The target is a bacterial short-chain dehydrogenase/reductase (SDR).

Target sequence: MSEKPVAVVTGANRGLGLETSRRLAALGYTVILTARREAEGRAAAQSLADAGHAVRFQPLEVTDEASIQALAATVRGIGRLDVLVNNAGIVPDPKPGTEEASIFRADLETVRRGMETNALAPLRLCQVLIPLMNGRGRVVNVSSGMGQLDEMNGCCPGYRLSKVSLNALTRIFADELRETGVKVNSVCPGWVRTNLGGERAPLSVEEGAEGIVWAATLPDDGPSGGFFRHGEPIPW

Starting binder sequence: SDEELTEEERENMKNFLIFIYEFFGMSEEEFIEMEKKLDDHVEEFFELLNEFLESQDDDIEEQDVFDIYVEFVRR

The two are predicted to dock like this:
């Protein structure tokens, strides 16, 4: 068994996924950095490895069963899994914010694509990878405020339904895993809290990743089955 | 500028800001601040938005939304 904890991060060739990978590696994790764009993902992993981090690249298309099984084989070969971050996601709705994204204009295939990538892929990854956590782990489902039923608005049904569904999966997995040490939570990367006398800093990749890493590194008495923005509970 | 954005272009920009607002779970206070920045940088934001919309030959990744927002607030 590896002495270092092991993390899998999806969609990690850039942005939030890359920064999440960097931070987990800095905390002593071996990070399996995954991405569908192989050249970009390999370069991102190499950049972190060149900086001294224990990061390795694994190609992954989250909607492809053979790709998922290859990842599972890699994790089995290592012999442990401590963290799964389901960060890969799409906005399937055409031209978000315009009339083309209206629920009355929605193409059902667009809705299906959103469900496949944003909800069903995390479902499948959890089915395959959670058993490899051996009864203790952290799953972070990167969700969005657009999936909050409490705050639900019009437009973009593909994206919104997919994030509602992802949030439901968080709760279903957490409930079924309640007798284990595996925690499953949804996180909105969200808005950065003010840091200087009421003035607000813009959202940055570094600050967006903080909430994800918080959920990925929870202590044994931490929450499961919740929805959080920067470590604070938010409505479903 | 000497060129004015069309009413449709201005409406598309505002609707995209509303999308951003919900995507990140912003407060109304945060949205007002972002709107003020838009008023000061209308043409720059319009160019960023058009580049984003023209890149929709594949499904938009969530990270693309982050990138547009981050780029806009840097200015």
């Amino acid at each position: 068994m590896s002495e270092k904890p092991v993390a899998v991060v999806t969609g990690a060739n850039r942005g939030l996924g890359l920064e999440t990978s960097r931070r987990l590696a800095a905390l002593g994790y071996t990070v399996i950095l995954t991405a569908r764009r192989e050249a970009e993902g390999r370069a991102a992993a190499q950049s972190l490895a060149d900086a001294g981090h224990a990061v390795r690249f694994q190609p992954l298309e989250v909607t492809d069963e053979a790709s998922i099984q290859a990842l599972a084989a890699t994790v089995r070969g290592i012999g442990r899994l401590d963290v799964l971050v389901n960060n890969a996601g799409i906005v399937p709705d055409p031209k978000p914010g315009t009339e083309e994204a209206s629920i009355f204009r929605a193409d059902l295939e667009t809705v299906r694509r959103g469900m496949e990538t944003n909800a069903l892929a995390p479902l499948r990854l959890c089915q395959v990878l959670i058993p490899l956590m051996n009864g203790r782990g952290r799953v972070v489902n990167v969700s969005s405020g657009m999936g909050q039923l409490d705050e639900m608005n019009g437009c973009c049904p593909g994206y919104r339904l997919s994030k509602v569904s992802l949030n439901a999966l968080t709760r279903i997995f957490a409930d079924e895993l309640r007798e284990t040490g595996v925690k499953v939570n949804s996180v909105c990367p969200g808005w950065v809290r003010t840091n200087l006398g009421g003035e607000r800093a813009p959202l940055s990749v570094e600050e967006g990743a903080e909430g994800i890493v918080w959920a990925a590194t929870l202590p044994d008495d931490g929450p499961s089955g919740g929805f959080f923005r920067h470590g604070e509970p938010i409505p479903w | 500028s000497d060129e004015e954005l069309t009413e449709e272009e201005r409406e598309n920009m505002k609707n995209f800001l509303i999308f951003i607002y919900e995507f990140f779970g912003m407060s109304e206070e945060e949205f007002i601040e972002m709107e003020k920045k838009l008023d000061d940088h209308v043409e720059e934001f319009f160019e960023l938005l058009n580049e984003f919309l023209e890149s929709q030959d594949d499904d938009i990744e969530e990270q693309d939304v982050f990138d547009i927002y981050v780029e806009f607030v840097r200015r």

Every structure and binding outcome here is predicted from a computed model of the interface, not measured.

We begin with two binder mutations, F19→T and D59→Y. F19, in helix 1, rests against target V91, P96, M146 and C156, while the loop residue D59 touches target I90 and forms a salt bridge with R113. Does the pair make the binder less effective? Yes, far less, by prediction. No reliable binding pose emerges. Threonine is probably too small and polar to cover that hydrophobic patch, though either mutation could contribute.

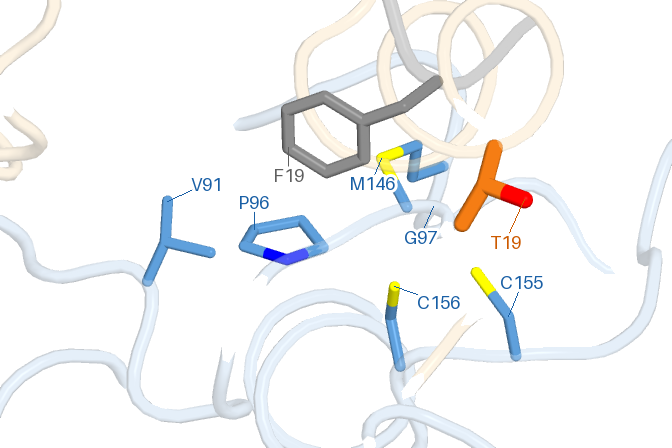
F19→T laid onto the earlier pose near target V91, P96, M146 and C156, with the old side chain gray, the new one orange and target residues blue. In every panel, a dashed line is a polar contact in that particular model; the description keeps to bonds found in a majority of the models.

Next come I60→T and E62→D. I60, in the loop, packs against target V91 and P96 and pairs its backbone with V91. E62, in helix 3, pairs its backbone with target G89, touches I90, hydrogen-bonds to Y159 and forms a salt bridge with K163. Is this variant worse than the running best? Yes, it is predicted to be much worse, and its placement is uncertain. Aspartate keeps the charge but may fall short of Y159 and K163, while threonine offers less nonpolar surface.

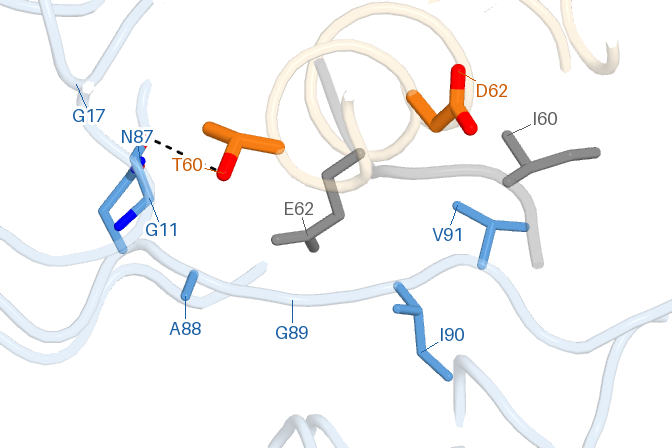
E62→D and I60→T near target N87, A88, G89, I90 and V91.

Take the same positions, with I60 against target V91 and E62 reaching K163. Do I60→Y and E62→N hurt or help? They hurt predicted binding, again leaving no dependable pose. Asparagine is short and cannot form a salt bridge, and tyrosine may crowd the backbone pairing.

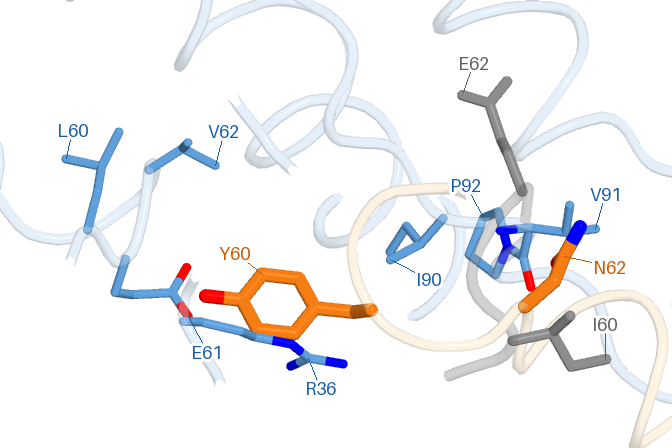
I60→Y and E62→N laid onto the earlier pose near target R36, I90, V91 and P92.

In helix 1, N15 hydrogen-bonds to the backbone of target G97, and F24 leans on target L203. How does a variant with N15→G and F24→M fare? It fares better in the prediction and becomes the running best. G15 only grazes target P96 and G97, and M24 brushes G190, W191 and L203. Binder F23 also loses its backbone hydrogen bond to target S144, and F66 and Y69 lose packing on target L16 and W191, respectively. Flexible methionine may settle more easily than a ring, but these contacts do not explain the gain.

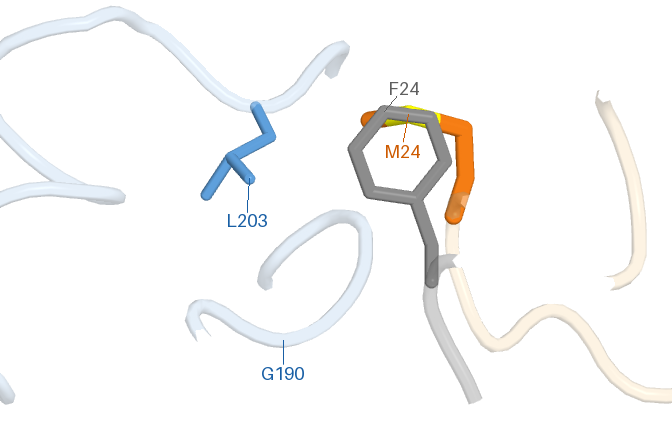
F24→M beside target G190 and L203.

Now consider N12→V and E62→L. N12 touches target T98, and E62 holds Y159 and K163. Is there any binding penalty? Yes, a large predicted one, with no trustworthy pose. Leucine can neither accept the tyrosine's hydrogen bond nor balance the lysine's charge, which seems the likelier cause.

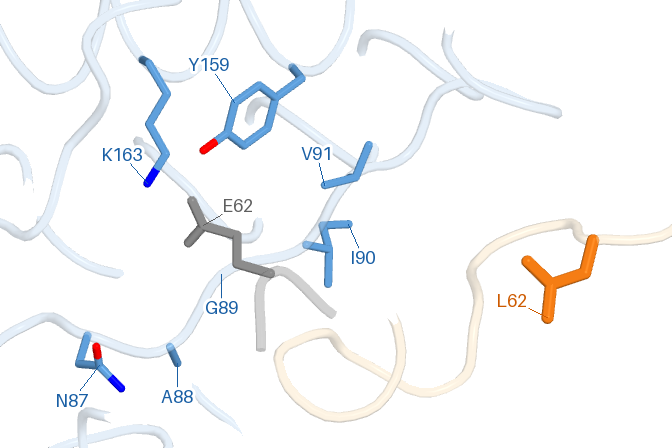
E62→L laid onto the earlier pose near target G89, I90, Y159 and K163.

F19 covers the patch around target V91 and M146, and E30, in helix 2, forms a salt bridge with target R200 in the running best. Do F19→P and E30→F weaken the binder? Yes, greatly, according to a model that cannot settle on a pose. Proline removes the ring and tends to break a helix, while phenylalanine gives up the charge pairing. Both may matter.

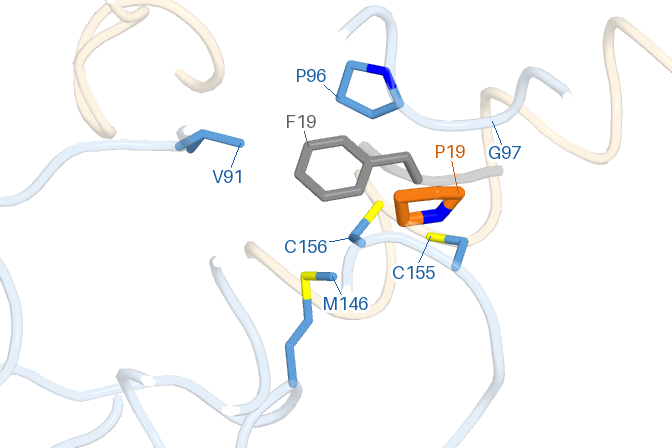
F19→P near target V91, P96, M146 and C156.

This round makes F16→Q and F23→Y in helix 1. F16 lies on target P96, and F23 on target M146 and Y159. Is the variant worse than the running best? Yes, it is expected to bind less well. Q16 touches target T98 instead of P96, Y23 keeps both partners, and binder Y69 picks up target P202. Losing an aromatic face against proline could be the cost, as could putting a hydroxyl into a snug site.

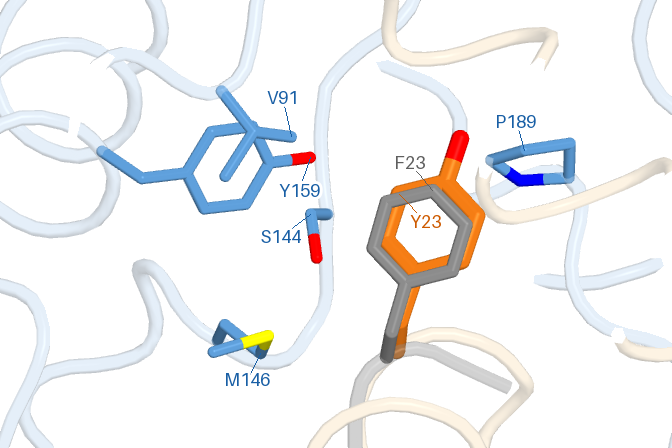
F23→Y among target V91, S144, M146, Y159 and P189.

Return to F19 on its hydrophobic patch and E62 beside target Y159 and K163. Do F19→W and E62→Q help or hurt? They hurt badly in the prediction, and no convincing pose forms. Glutamine has glutamate's length without its charge, and tryptophan may be too bulky. Every E62 replacement so far has come with another mutation, but together they suggest that both reach and charge count.

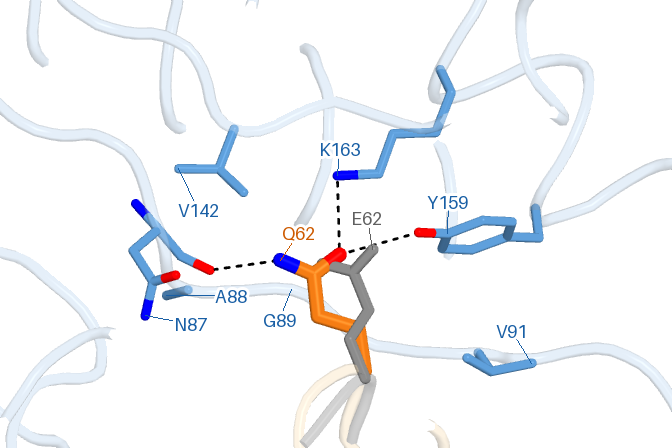
E62→Q near target G89, V91, Y159 and K163.

L53, in helix 2, has no steady contact with the target in the running best. How does L53→Y alone compare? It is predicted to fare better, and we carry it forward. Y53 packs against target K95, while binder V65 gains target V91 and F66 gains target S204. The broad ring probably reaches the nonpolar stem of the lysine more consistently than leucine can.

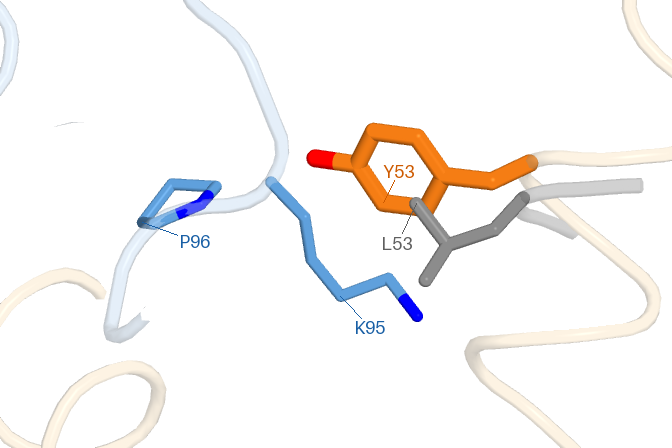
L53→Y beside target K95 and P96.

Next are F16→L and E22→K. F16 sits on target P96, while E22, in helix 1, touches target M146, hydrogen-bonds to N153 and forms a salt bridge with R160. Is there a penalty? Yes, the computed penalty is heavy. L16 still touches P96. K22 keeps M146 and turns to target E151 for a salt bridge and a hydrogen bond to its backbone, abandoning N153 and R160. Elsewhere, binder M26, L49 and Y53 gain contacts, while N12 and F66 lose some. A positive charge beside R160 is the likely trouble, so a new salt bridge need not repay an old one.

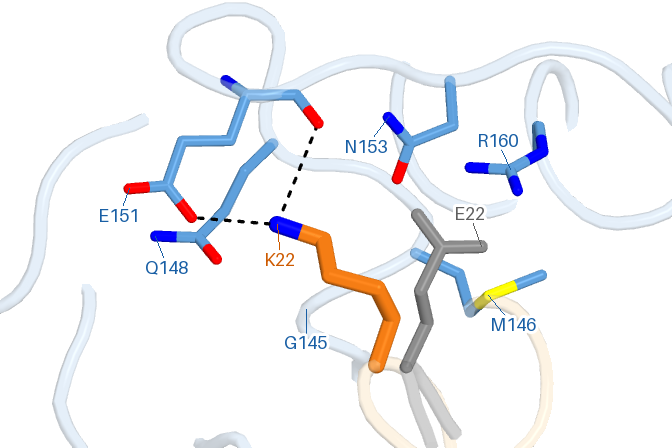
E22→K near target M146, E151, N153 and R160.

M24 now rests on target W191, and Y53 on target K95. Do M24→E and Y53→N make the binder less effective? Yes, far less in the model, and the pose becomes unreliable. Both trade nonpolar surface for polar groups, which plausibly undoes the packing at each site.

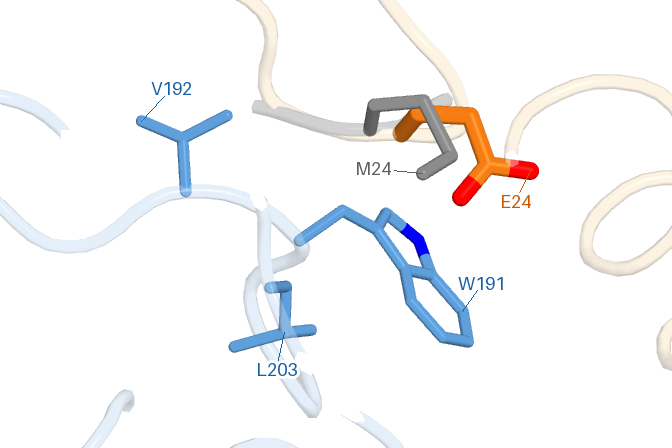
M24→E near target W191, V192 and L203.

This round pairs K37→Y with D59→Y. K37, in helix 2, makes no lasting target contact, while D59 touches target I90 and has its salt bridge with R113. Is the variant worse than the running best? No, it is predicted to be better, and both mutations stay. Y37 still has no steady partner, but Y59 spreads across target I90, P92 and R113. Binder F19 and E62 pick up packing on target V91 and I90, respectively, while V65 loses target V91 and F66 loses S204. The ring's wider coverage may outweigh the salt bridge, though Y37 could help indirectly. D59→Y also appeared in the first round, which makes F19→T the stronger suspect there.

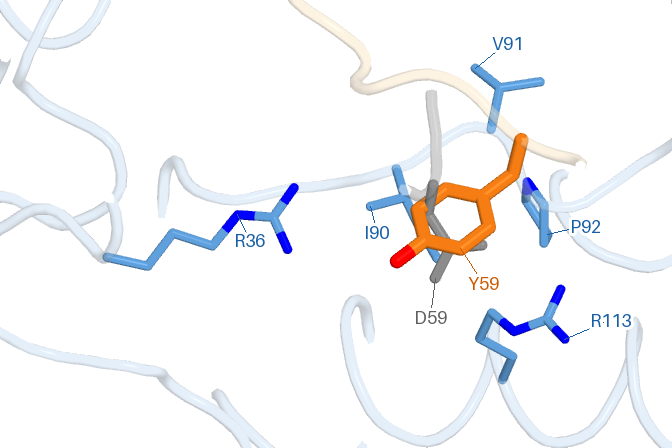
D59→Y near target I90, P92 and R113.

D58, in the loop, skims target P92, D93 and P94, and V70, in helix 3, has no steady partner. Do D58→E and V70→D hurt or help? They hurt, the model predicts. E58 holds no lasting contact and D70 just brushes target L203. Binder F19 loses target V91, and N50 loses a hydrogen bond to target K95. Aspartate is a poor helix former and a poor neighbor for leucine, but such faint contacts leave the cause unclear.

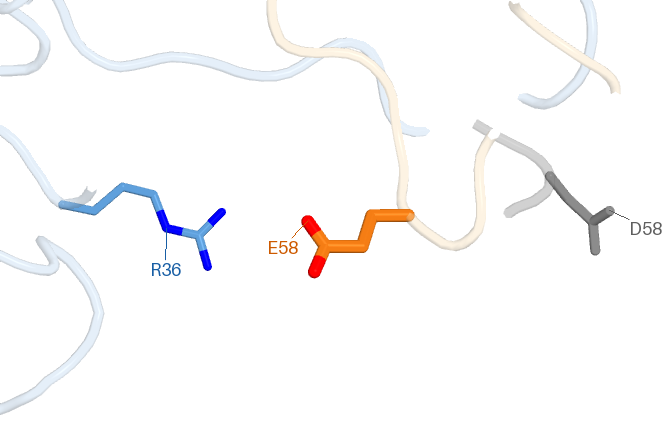
D58→E near target R36, with the old binder laid onto the new pose.

N12 touches target T98, and F19 spans target V91, P96, M146 and C156. How does the binder fare with N12→E and F19→M? Its predicted binding is much worse. E12 keeps T98 and adds a salt bridge with target K95, and binder F23 regains its backbone hydrogen bond to target S144. M19, however, keeps only P96 and M146. The patch seems to need phenylalanine's shape as well as its hydrophobicity, in keeping with the threonine, proline and tryptophan variants.

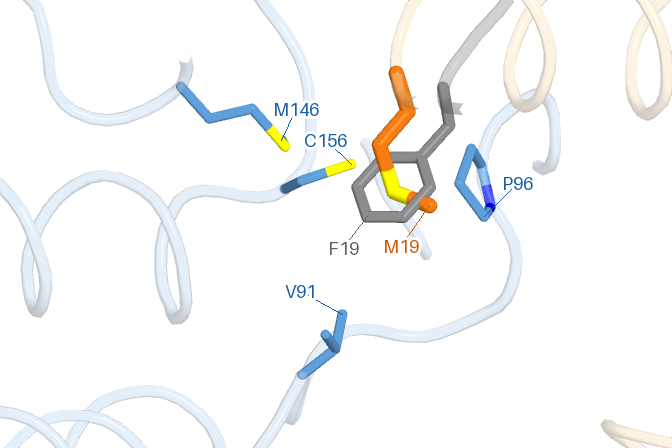
F19→M among target V91, P96, M146 and C156.

E22 engages target N153 and R160, while Q63, in helix 3, lies against target R14 and G15 and hydrogen-bonds to the backbone of L16. Is there any penalty for E22→Y and Q63→Y? Yes, a steep one in the prediction, with no credible pose. Like lysine, tyrosine at 22 offers R160 no negative charge, and a ring at 63 may not fit so close to the target's backbone.

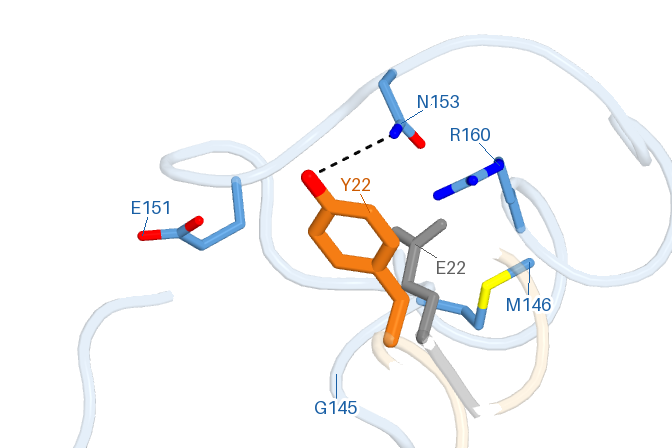
E22→Y near target M146, E151, N153 and R160.

In the loop, Y59 covers target I90, P92 and R113, and E61 forms salt bridges with target R14, R36 and R37. Do Y59→W and E61→Y weaken the binder? Yes, sharply, by prediction. W59 keeps the same partners. Y61 hydrogen-bonds to R36 and packs against it and I90, but the salt bridges are gone. Leaving the arginine cluster without this countercharge probably explains the drop.

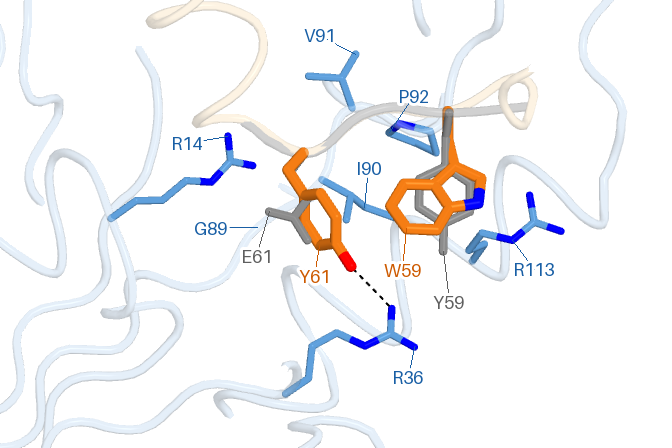
E61→Y and Y59→W near target R14, R36, I90, P92 and R113.

With F16 on target P96 and E61 among the target's arginines, try F16→M and E61→K. Is this worse than the running best? Yes, it is modelled as far worse, and its pose is in doubt. Lysine should be repelled by the arginines, and methionine lacks a flat face to lay on the proline.

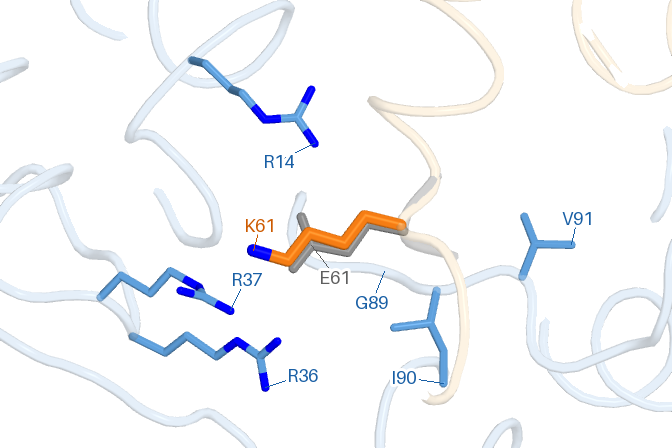
E61→K near target R14, R36 and R37.

E30 now only grazes target V192, R200 and A201, while E61 retains its salt bridges. Do E30→R and E61→Q help or hurt? They do substantial harm to predicted binding, and no secure pose appears. Neutral glutamine, like tyrosine and lysine, cannot offset the arginines' charge, and the new arginine at 30 may also repel target R200.

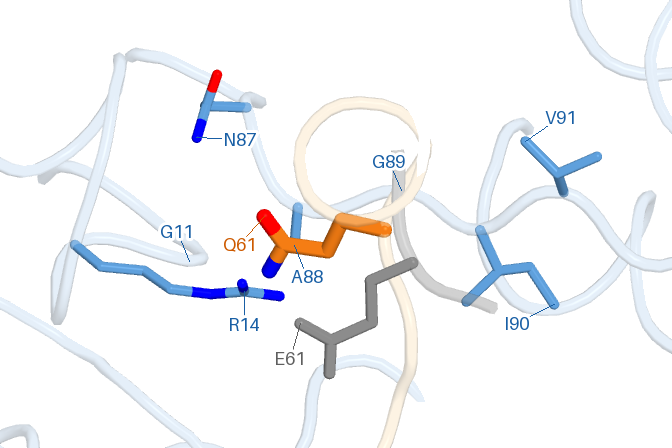
E61→Q laid onto the earlier pose near target R14, G89, I90 and V91.

The best design overall carries N15→G, F24→M, K37→Y, L53→Y and D59→Y. It is predicted to bind far better than the starting design, with a confidently modelled interface.

Final binder sequence: SDEELTEEERENMKGFLIFIYEFMGMSEEEFIEMEKYLDDHVEEFFELLNEFYESQDDYIEEQDVFDIYVEFVRR

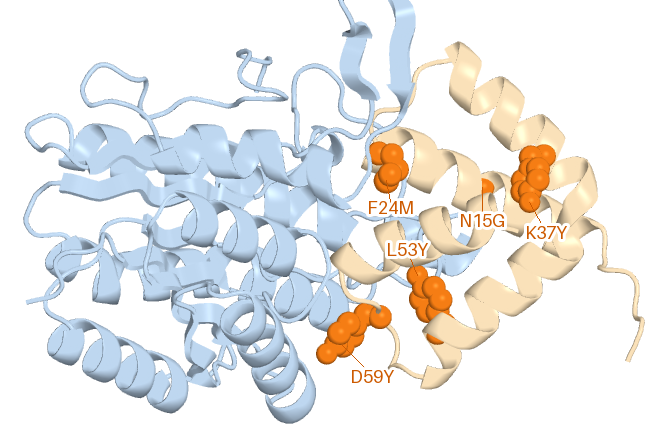
The whole final complex, with the target pale blue, the binder pale orange and side chains that differ from the start as orange spheres.

So what does this target want? The predictions favor acidic side chains facing its basic residues: binder E61 at target R14, R36 and R37, E62 at K163 and Y159, and E22 at R160 and N153. Binder D64 and D67 also pair with target R14, though neither was varied. Binder I60 and E62 hold backbone hydrogen bonds to target V91 and G89, and Q63 bonds to the backbone of target L16.

For packing, the predictions favor phenylalanine at binder 19 across target V91, P96, M146 and C156, flanked by F16 on P96 and F23 on M146 and Y159. They also favor methionine at 24 against target W191, tyrosine at 53 against K95, and tyrosine at 59 over I90, P92 and R113. They disfavor neutralizing or reversing the charges at 22, 61 and 62, shortening E62, reshaping F19, or swapping the packing residues for polar ones. Only L53→Y was tested alone, so the other preferences are inferred from mutations made in pairs.